Side-chain recognition between a minibinder and a HEPN domain protein

A tryptophan sits on a loop of the target, a HEPN domain-containing protein from Rhodospirillaceae, with a tyrosine and a phenylalanine for company. Beside this aromatic cluster, helices present a mixture of charged and nonpolar side chains. A minibinder of 63 residues addresses the site with two helices and its terminal loops. All structures and binding effects described here are computed predictions, not measurements.

Target sequence: MTAAERDIEAARRLLPEMPDQAIFHAQQAAEKMTRAVCEGEGLAVGRTHNIGQAAGSLPDGHVFKEDLLGLDSLSAAATAWRYPSPGGWFPAMPDPGDVEAALADIEALLPEIRDWLSER

Starting binder: SNPPNSMTRQEFMQHSADDSMEWLEDKFAETPSPPSEADLAQAEYFLENSLETLDFIERKLPN

Each candidate is made from the parent sequence, the best binder so far, and compared with it. Substitutions always refer to the binder.

The first candidate, p.Tyr45Arg, replaces a helix 2 tyrosine that rests against target Trp81, Pro84 and Phe90. Its predicted classification is affinity-neutral. Arginine keeps Pro84 and Phe90 but gives up Trp81, a loss that new contacts elsewhere with target Arg82 and Tyr83 may offset.

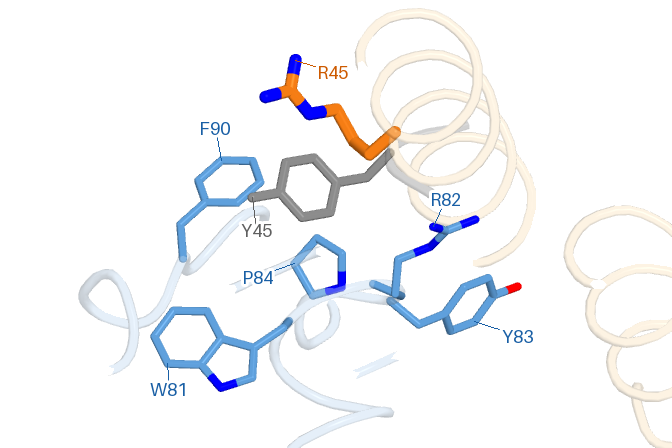
The p.Tyr45Arg site, with the old side chain gray, the new one orange, and target residues including Trp81, Pro84 and Phe90 blue. Only one of the repeated predictions is pictured each time, with dashes for its possible hydrogen bonds; only those that persist from model to model count as bonds in the text.

In helix 1, p.Glu30Thr changes a glutamate that only grazes target Arg47 and Thr48. What it does in the model is leave binding about as it was. Threonine finds no lasting contact, and there was apparently little to lose.

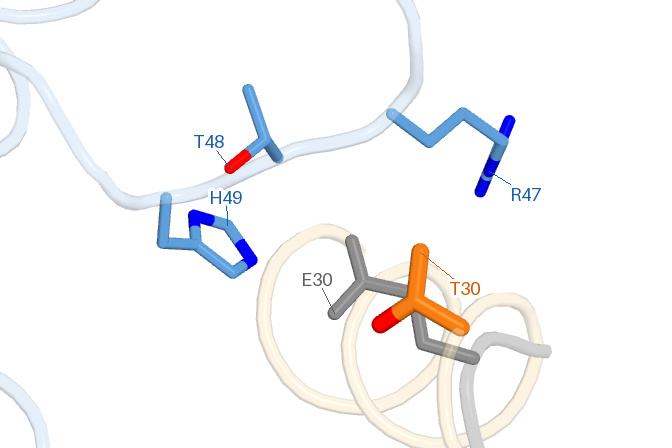
The p.Glu30Thr site beside target Arg47, Thr48 and His49.

The pair p.Phe12Trp and p.Lys27Arg alters two helix 1 residues: a phenylalanine against target Ala10, Arg13 and Leu14, and a lysine against target Tyr83. The modelled interface is plausibly less stable afterward. This binder cannot be placed reliably, so contacts offer no explanation and neither substitution can be blamed alone.

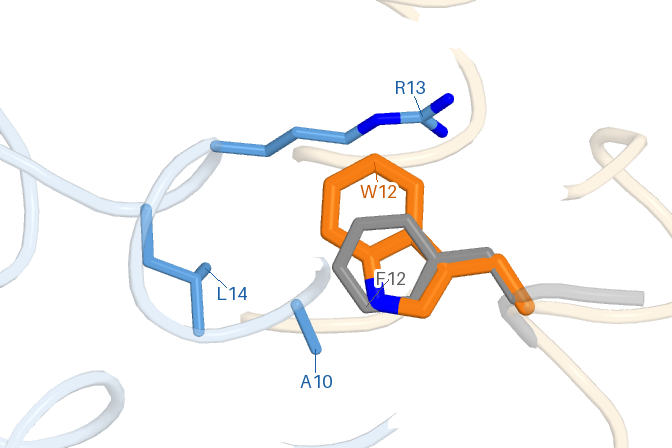
The p.Phe12Trp site with target Ala10, Arg13 and Leu14.

In helix 2, p.Thr53Leu replaces a threonine that touches target Leu14 and hydrogen-bonds to target Gln21. Applied to this binder, it yields a looser predicted complex. No dependable pose emerges, but leucine is larger and lacks the hydroxyl, so crowding or loss of polar character may be responsible.

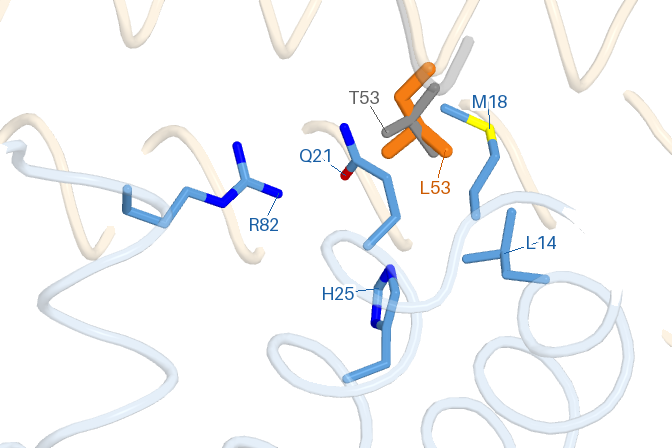
The p.Thr53Leu site among target Leu14, Met18, Gln21 and His25.

The single substitution p.Phe12Leu removes the ring lying on target Ala10, Arg13 and Leu14. Predicted binding goes up, and this becomes the parent sequence. Leucine retains Ala10 and Arg13, while binder Ile57 takes up Leu14 and binder Pro62 gains a backbone hydrogen bond to Arg13. Although binder Met7 leaves Ala10, the smaller side chain may let the binder's C-terminal end settle closer.

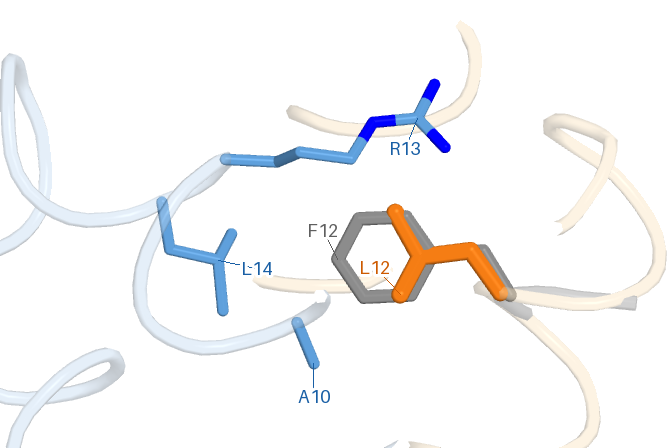
The p.Phe12Leu site with target Ala10, Arg13 and Leu14.

Next, p.Ser16His and p.Lys27Phe come together in helix 1. The serine hydrogen-bonds to target His25, and the lysine has no persistent partner in this parent sequence. The pair greatly boosts predicted affinity, and both are carried forward. Histidine keeps the hydrogen bond and also lies against His25, while binder Thr53 gains target Met18. The phenylalanine shows no steady contact here. Fuller packing around His25 is a reasonable explanation, but neither substitution is tested alone.

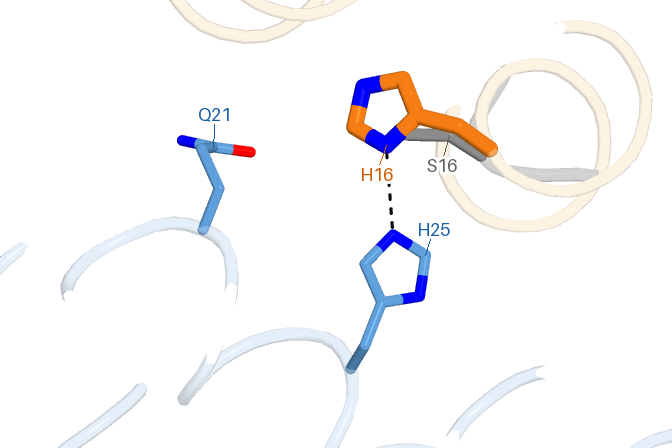
The p.Ser16His site with target Gln21 and His25.

One position earlier, p.His15Leu replaces a histidine that touches target Arg6 and hydrogen-bonds to target Asp7. The prediction classifies it as affinity-neutral. Leucine keeps only Arg6, and binder His16 gains target Phe24. The bonds to Asp7 seem dispensable, perhaps because water satisfies those groups nearly as well.

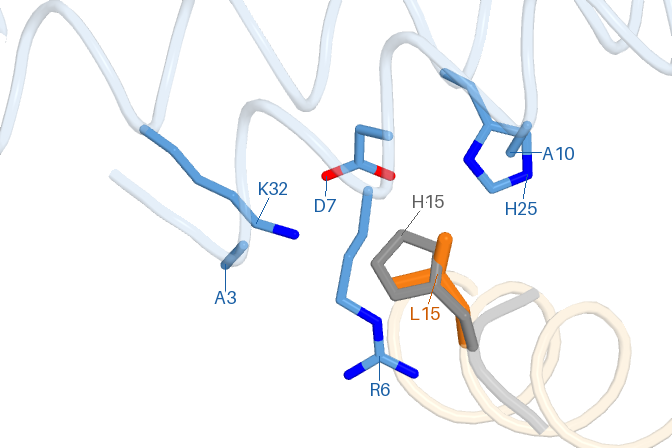
The p.His15Leu site near target Ala3, Arg6, Asp7 and Ala10.

With p.Phe56Tyr, a hydroxyl is added to the helix 2 ring covering target Leu14, Glu17 and Met18. What this does, basically, is leave computed binding unchanged. Tyrosine covers the same residues, suggesting that the ring does the work. New polar contacts elsewhere, with target Trp81 and Arg82, bring no evident benefit.

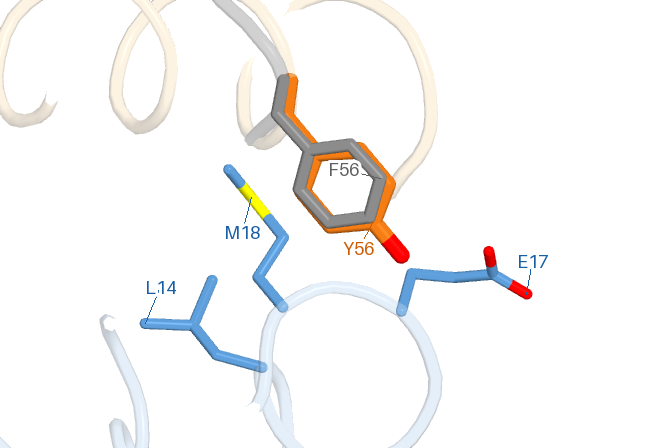
The p.Phe56Tyr site with target Leu14, Glu17 and Met18.

Also in helix 2, p.Asn49Arg lengthens a residue that merely brushes target Gln21 and Trp81. The predicted interface is plausibly more stable, and the substitution joins the parent sequence. Arginine lies against Trp81 and forms a salt bridge with target Asp20, though binder Thr53 loses target Met18. A long, positive side chain probably suits this spot because it can serve the aromatic ring and the carboxylate at once.

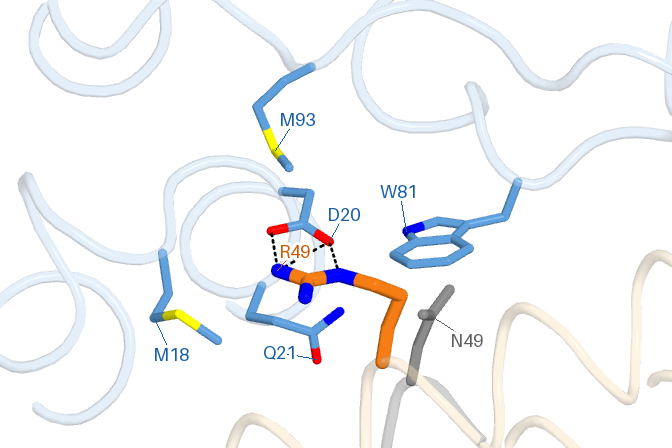
The p.Asn49Arg site with target Asp20, Gln21 and Trp81.

The candidate p.Glu52Leu changes a helix 2 glutamate at the fringe of target Met18. It yields a binder predicted to be about equivalent to the parent sequence. Leucine also scarcely reaches Met18, so its added nonpolar surface presumably goes unused.

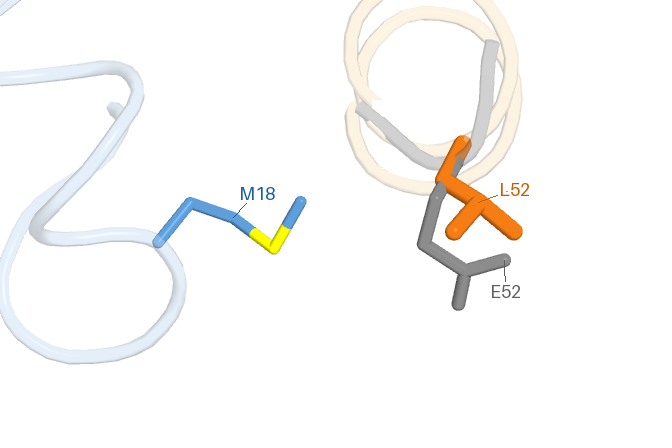
The p.Glu52Leu site beside target Met18.

Both terminal loops change with p.Ser6Tyr and p.Leu61Glu. The serine makes backbone and side-chain hydrogen bonds to target Glu9, and the leucine leans on target Arg13. Expected binding goes down. Tyrosine keeps only the backbone bond, and glutamate forms a salt bridge with Arg13 while binder Pro62 loses its bond to that residue. The new charge pair apparently fails to repay the losses, though the two effects cannot be separated.

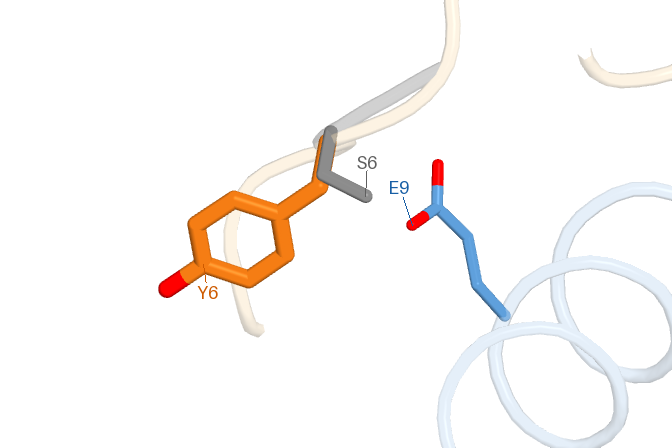
The p.Ser6Tyr site beside target Glu9.

In the N-terminal loop, p.Met7Arg replaces a methionine that nestles against target Arg6 and Glu9 and makes backbone hydrogen bonds to target Glu9 and Arg13. The substitution severely compromises predicted affinity. Arginine holds no contact, and binder Asn5 and Ser6 lose theirs as well. A positive charge near two target arginines may push the whole segment away.

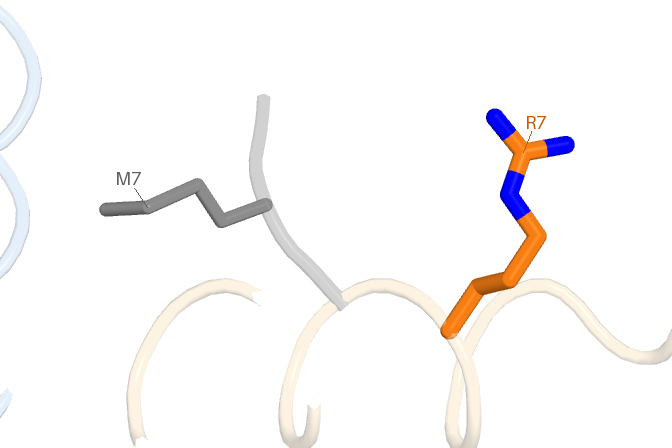
The p.Met7Arg site, with the old binder laid onto the new pose and no target residue near enough to draw.

In helix 2, p.Gln42Glu alters a glutamine that touches target Trp81, Arg82 and Tyr83 and hydrogen-bonds to the backbone of the first two. Its computed classification is affinity-neutral. Glutamate forms a salt bridge with Arg82 and touches target Trp89, in what looks like an even exchange of interactions.

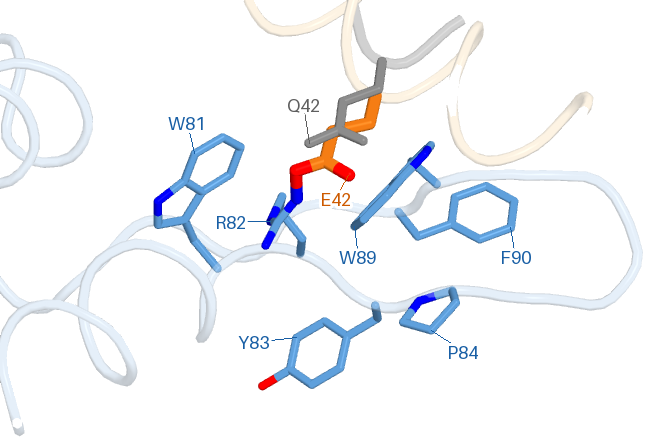
The p.Gln42Glu site with target Trp81, Arg82, Tyr83 and Trp89.

Near the end of helix 2, p.Ile57Lys replaces the isoleucine resting on target Leu14. What it does is sharply reduce predicted binding. Lysine finds no stable partner, binder Thr53 loses its packing against target Gln21, and binder Pro62 loses its bond to target Arg13. A charge is probably costly on this nonpolar patch, and the disturbance seems to spread.

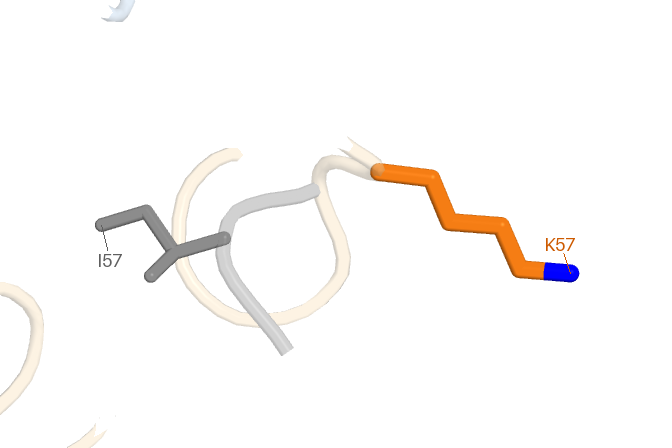
The p.Ile57Lys site, with the old binder overlaid on the new pose and no target residue within drawing range.

With p.Gln42Met, a nonpolar chain replaces the amide bonded to the backbone of target Trp81 and Arg82. The modelled interface is plausibly as stable as before. Methionine lacks those bonds but still touches both residues and target Tyr83, while binder Tyr45 gains target Pro91. Packing appears sufficient here.

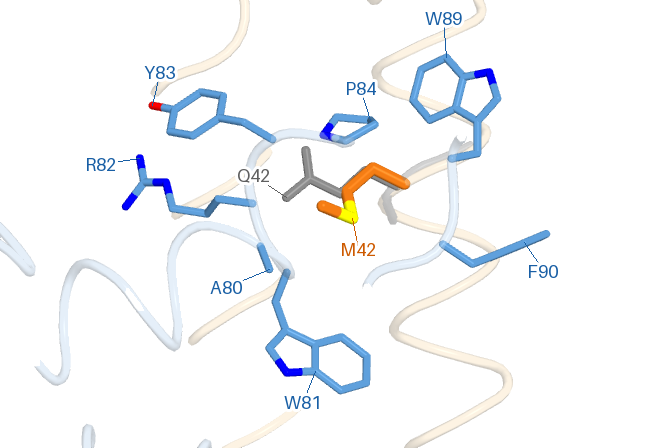
The p.Gln42Met site with target Trp81, Arg82 and Tyr83.

Another candidate combines p.Leu12Met and p.Asp19Arg in helix 1. The leucine touches target Ala10 and Arg13. The aspartate lies against target Phe24, His25 and Gln28, hydrogen-bonds to His25, and pairs with target Lys32 despite the nearby negative charge of target Asp7. Together the substitutions yield a looser predicted binder. Methionine adds target Leu14, whereas arginine puts a positive charge beside Lys32, and binder Glu22 loses its salt bridge to target Arg47. The charge reversal is a likely cause, though it is not isolated.

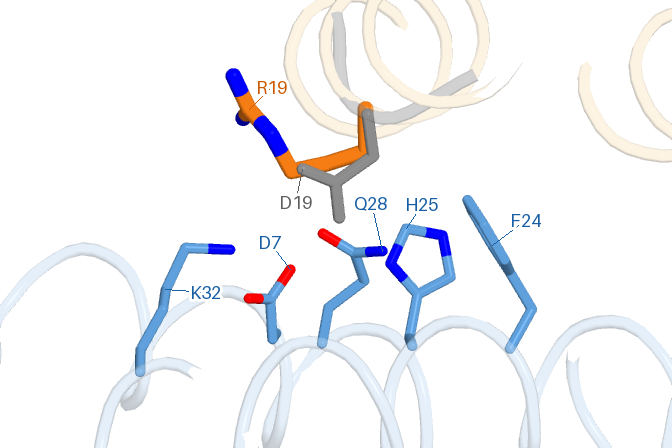
The p.Asp19Arg site with target Asp7, Phe24, His25, Gln28 and Lys32.

The substitution p.Met7Lys returns to the loop methionine that engages target Arg6, Glu9 and Arg13. Predicted binding goes down. Like arginine, lysine makes no lasting contact, and binder Asn5 and Ser6 let go. The penalty is smaller, but both results suggest that this position rejects positive charge.

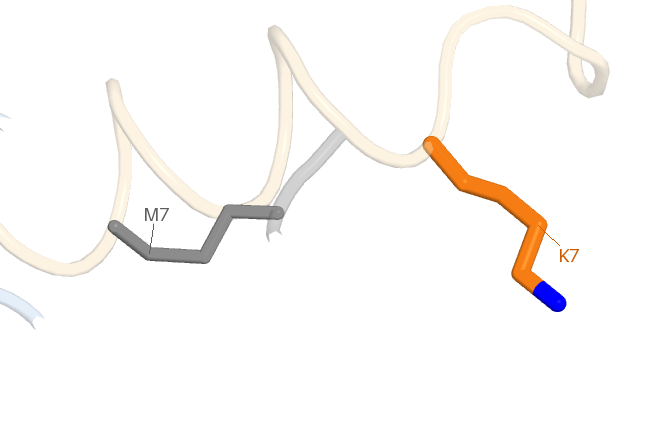
The p.Met7Lys site, with the old binder laid onto the new pose and no target residue close enough to show.

The pair p.Asp19Met and p.Arg49Lys changes the salt-bridge partners of target Lys32 and Asp20, respectively. It compromises predicted affinity. Lysine preserves the contacts with target Asp20 and Trp81. Methionine stays against target Phe24 and His25 but forfeits both the hydrogen bond and the salt bridge. This again points toward the aspartate, although lysine may also be an imperfect stand-in for arginine.

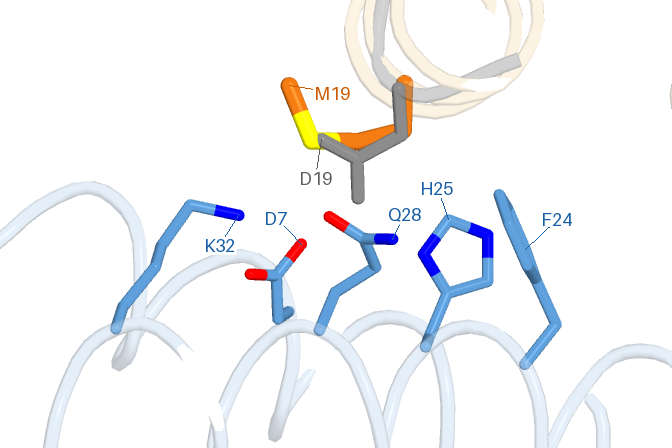
The p.Asp19Met site with target Asp7, Phe24, His25, Gln28 and Lys32.

In helix 2, p.Phe46Met replaces a ring touching target Phe24 and Trp81. The predicted classification is affinity-neutral. Methionine keeps only Phe24, and other contacts lapse, including the hydrogen bond from binder Thr53 to target Gln21. The contacts do not explain why these losses cost so little.

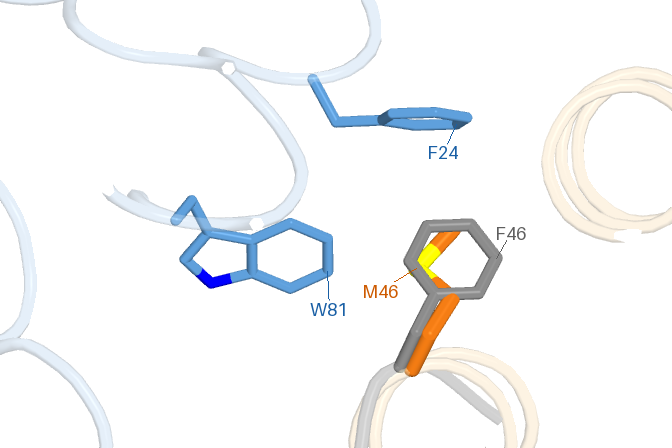
The p.Phe46Met site with target Phe24 and Trp81.

The best design overall carries p.Phe12Leu, p.Ser16His, p.Lys27Phe and p.Asn49Arg. It is predicted to bind far better than the start, and in its confidently modelled interface binder Phe27 does rest against target Tyr83.

Final binder: SNPPNSMTRQELMQHHADDSMEWLEDFFAETPSPPSEADLAQAEYFLERSLETLDFIERKLPN

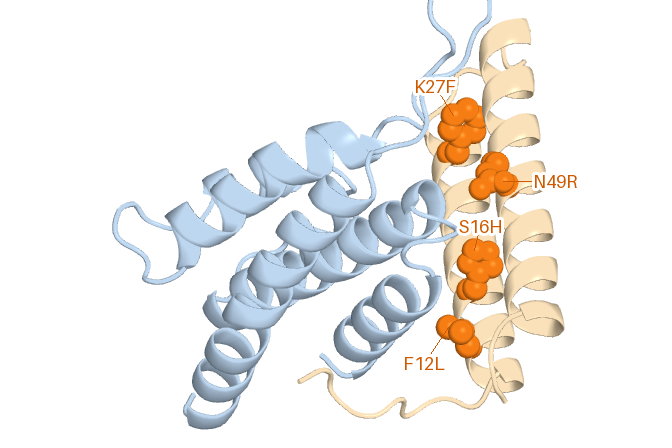
The whole final complex, with the target pale blue, the binder pale orange, and side chains that differ from the start as orange spheres.

The predictions favor a binder that combines nonpolar packing with well-placed charges. Around target Ala10, Arg13 and Leu14, they prefer leucine to phenylalanine at binder position 12, with threonine at 53, an aromatic ring at 56 and isoleucine at 57. Binder Met7 appears to hold the N-terminal loop against target Glu9 and Arg13. Histidine at 16, facing target His25, is favored together with phenylalanine at 27. Arginine at 49 suits target Asp20 and Trp81, and aspartate at 19 suits target His25 and Lys32, although the latter evidence comes only from paired substitutions.

Binder positions 15, 30, 42, 45, 46 and 52 accept the alternatives tried without clear predicted gain or loss. The predictions argue most strongly against positive charge at 7 and 57. They also disfavor leucine at 53 and, with less certainty about the cause, removing the aspartate at 19 or combining tyrosine at 6 with glutamate at 61.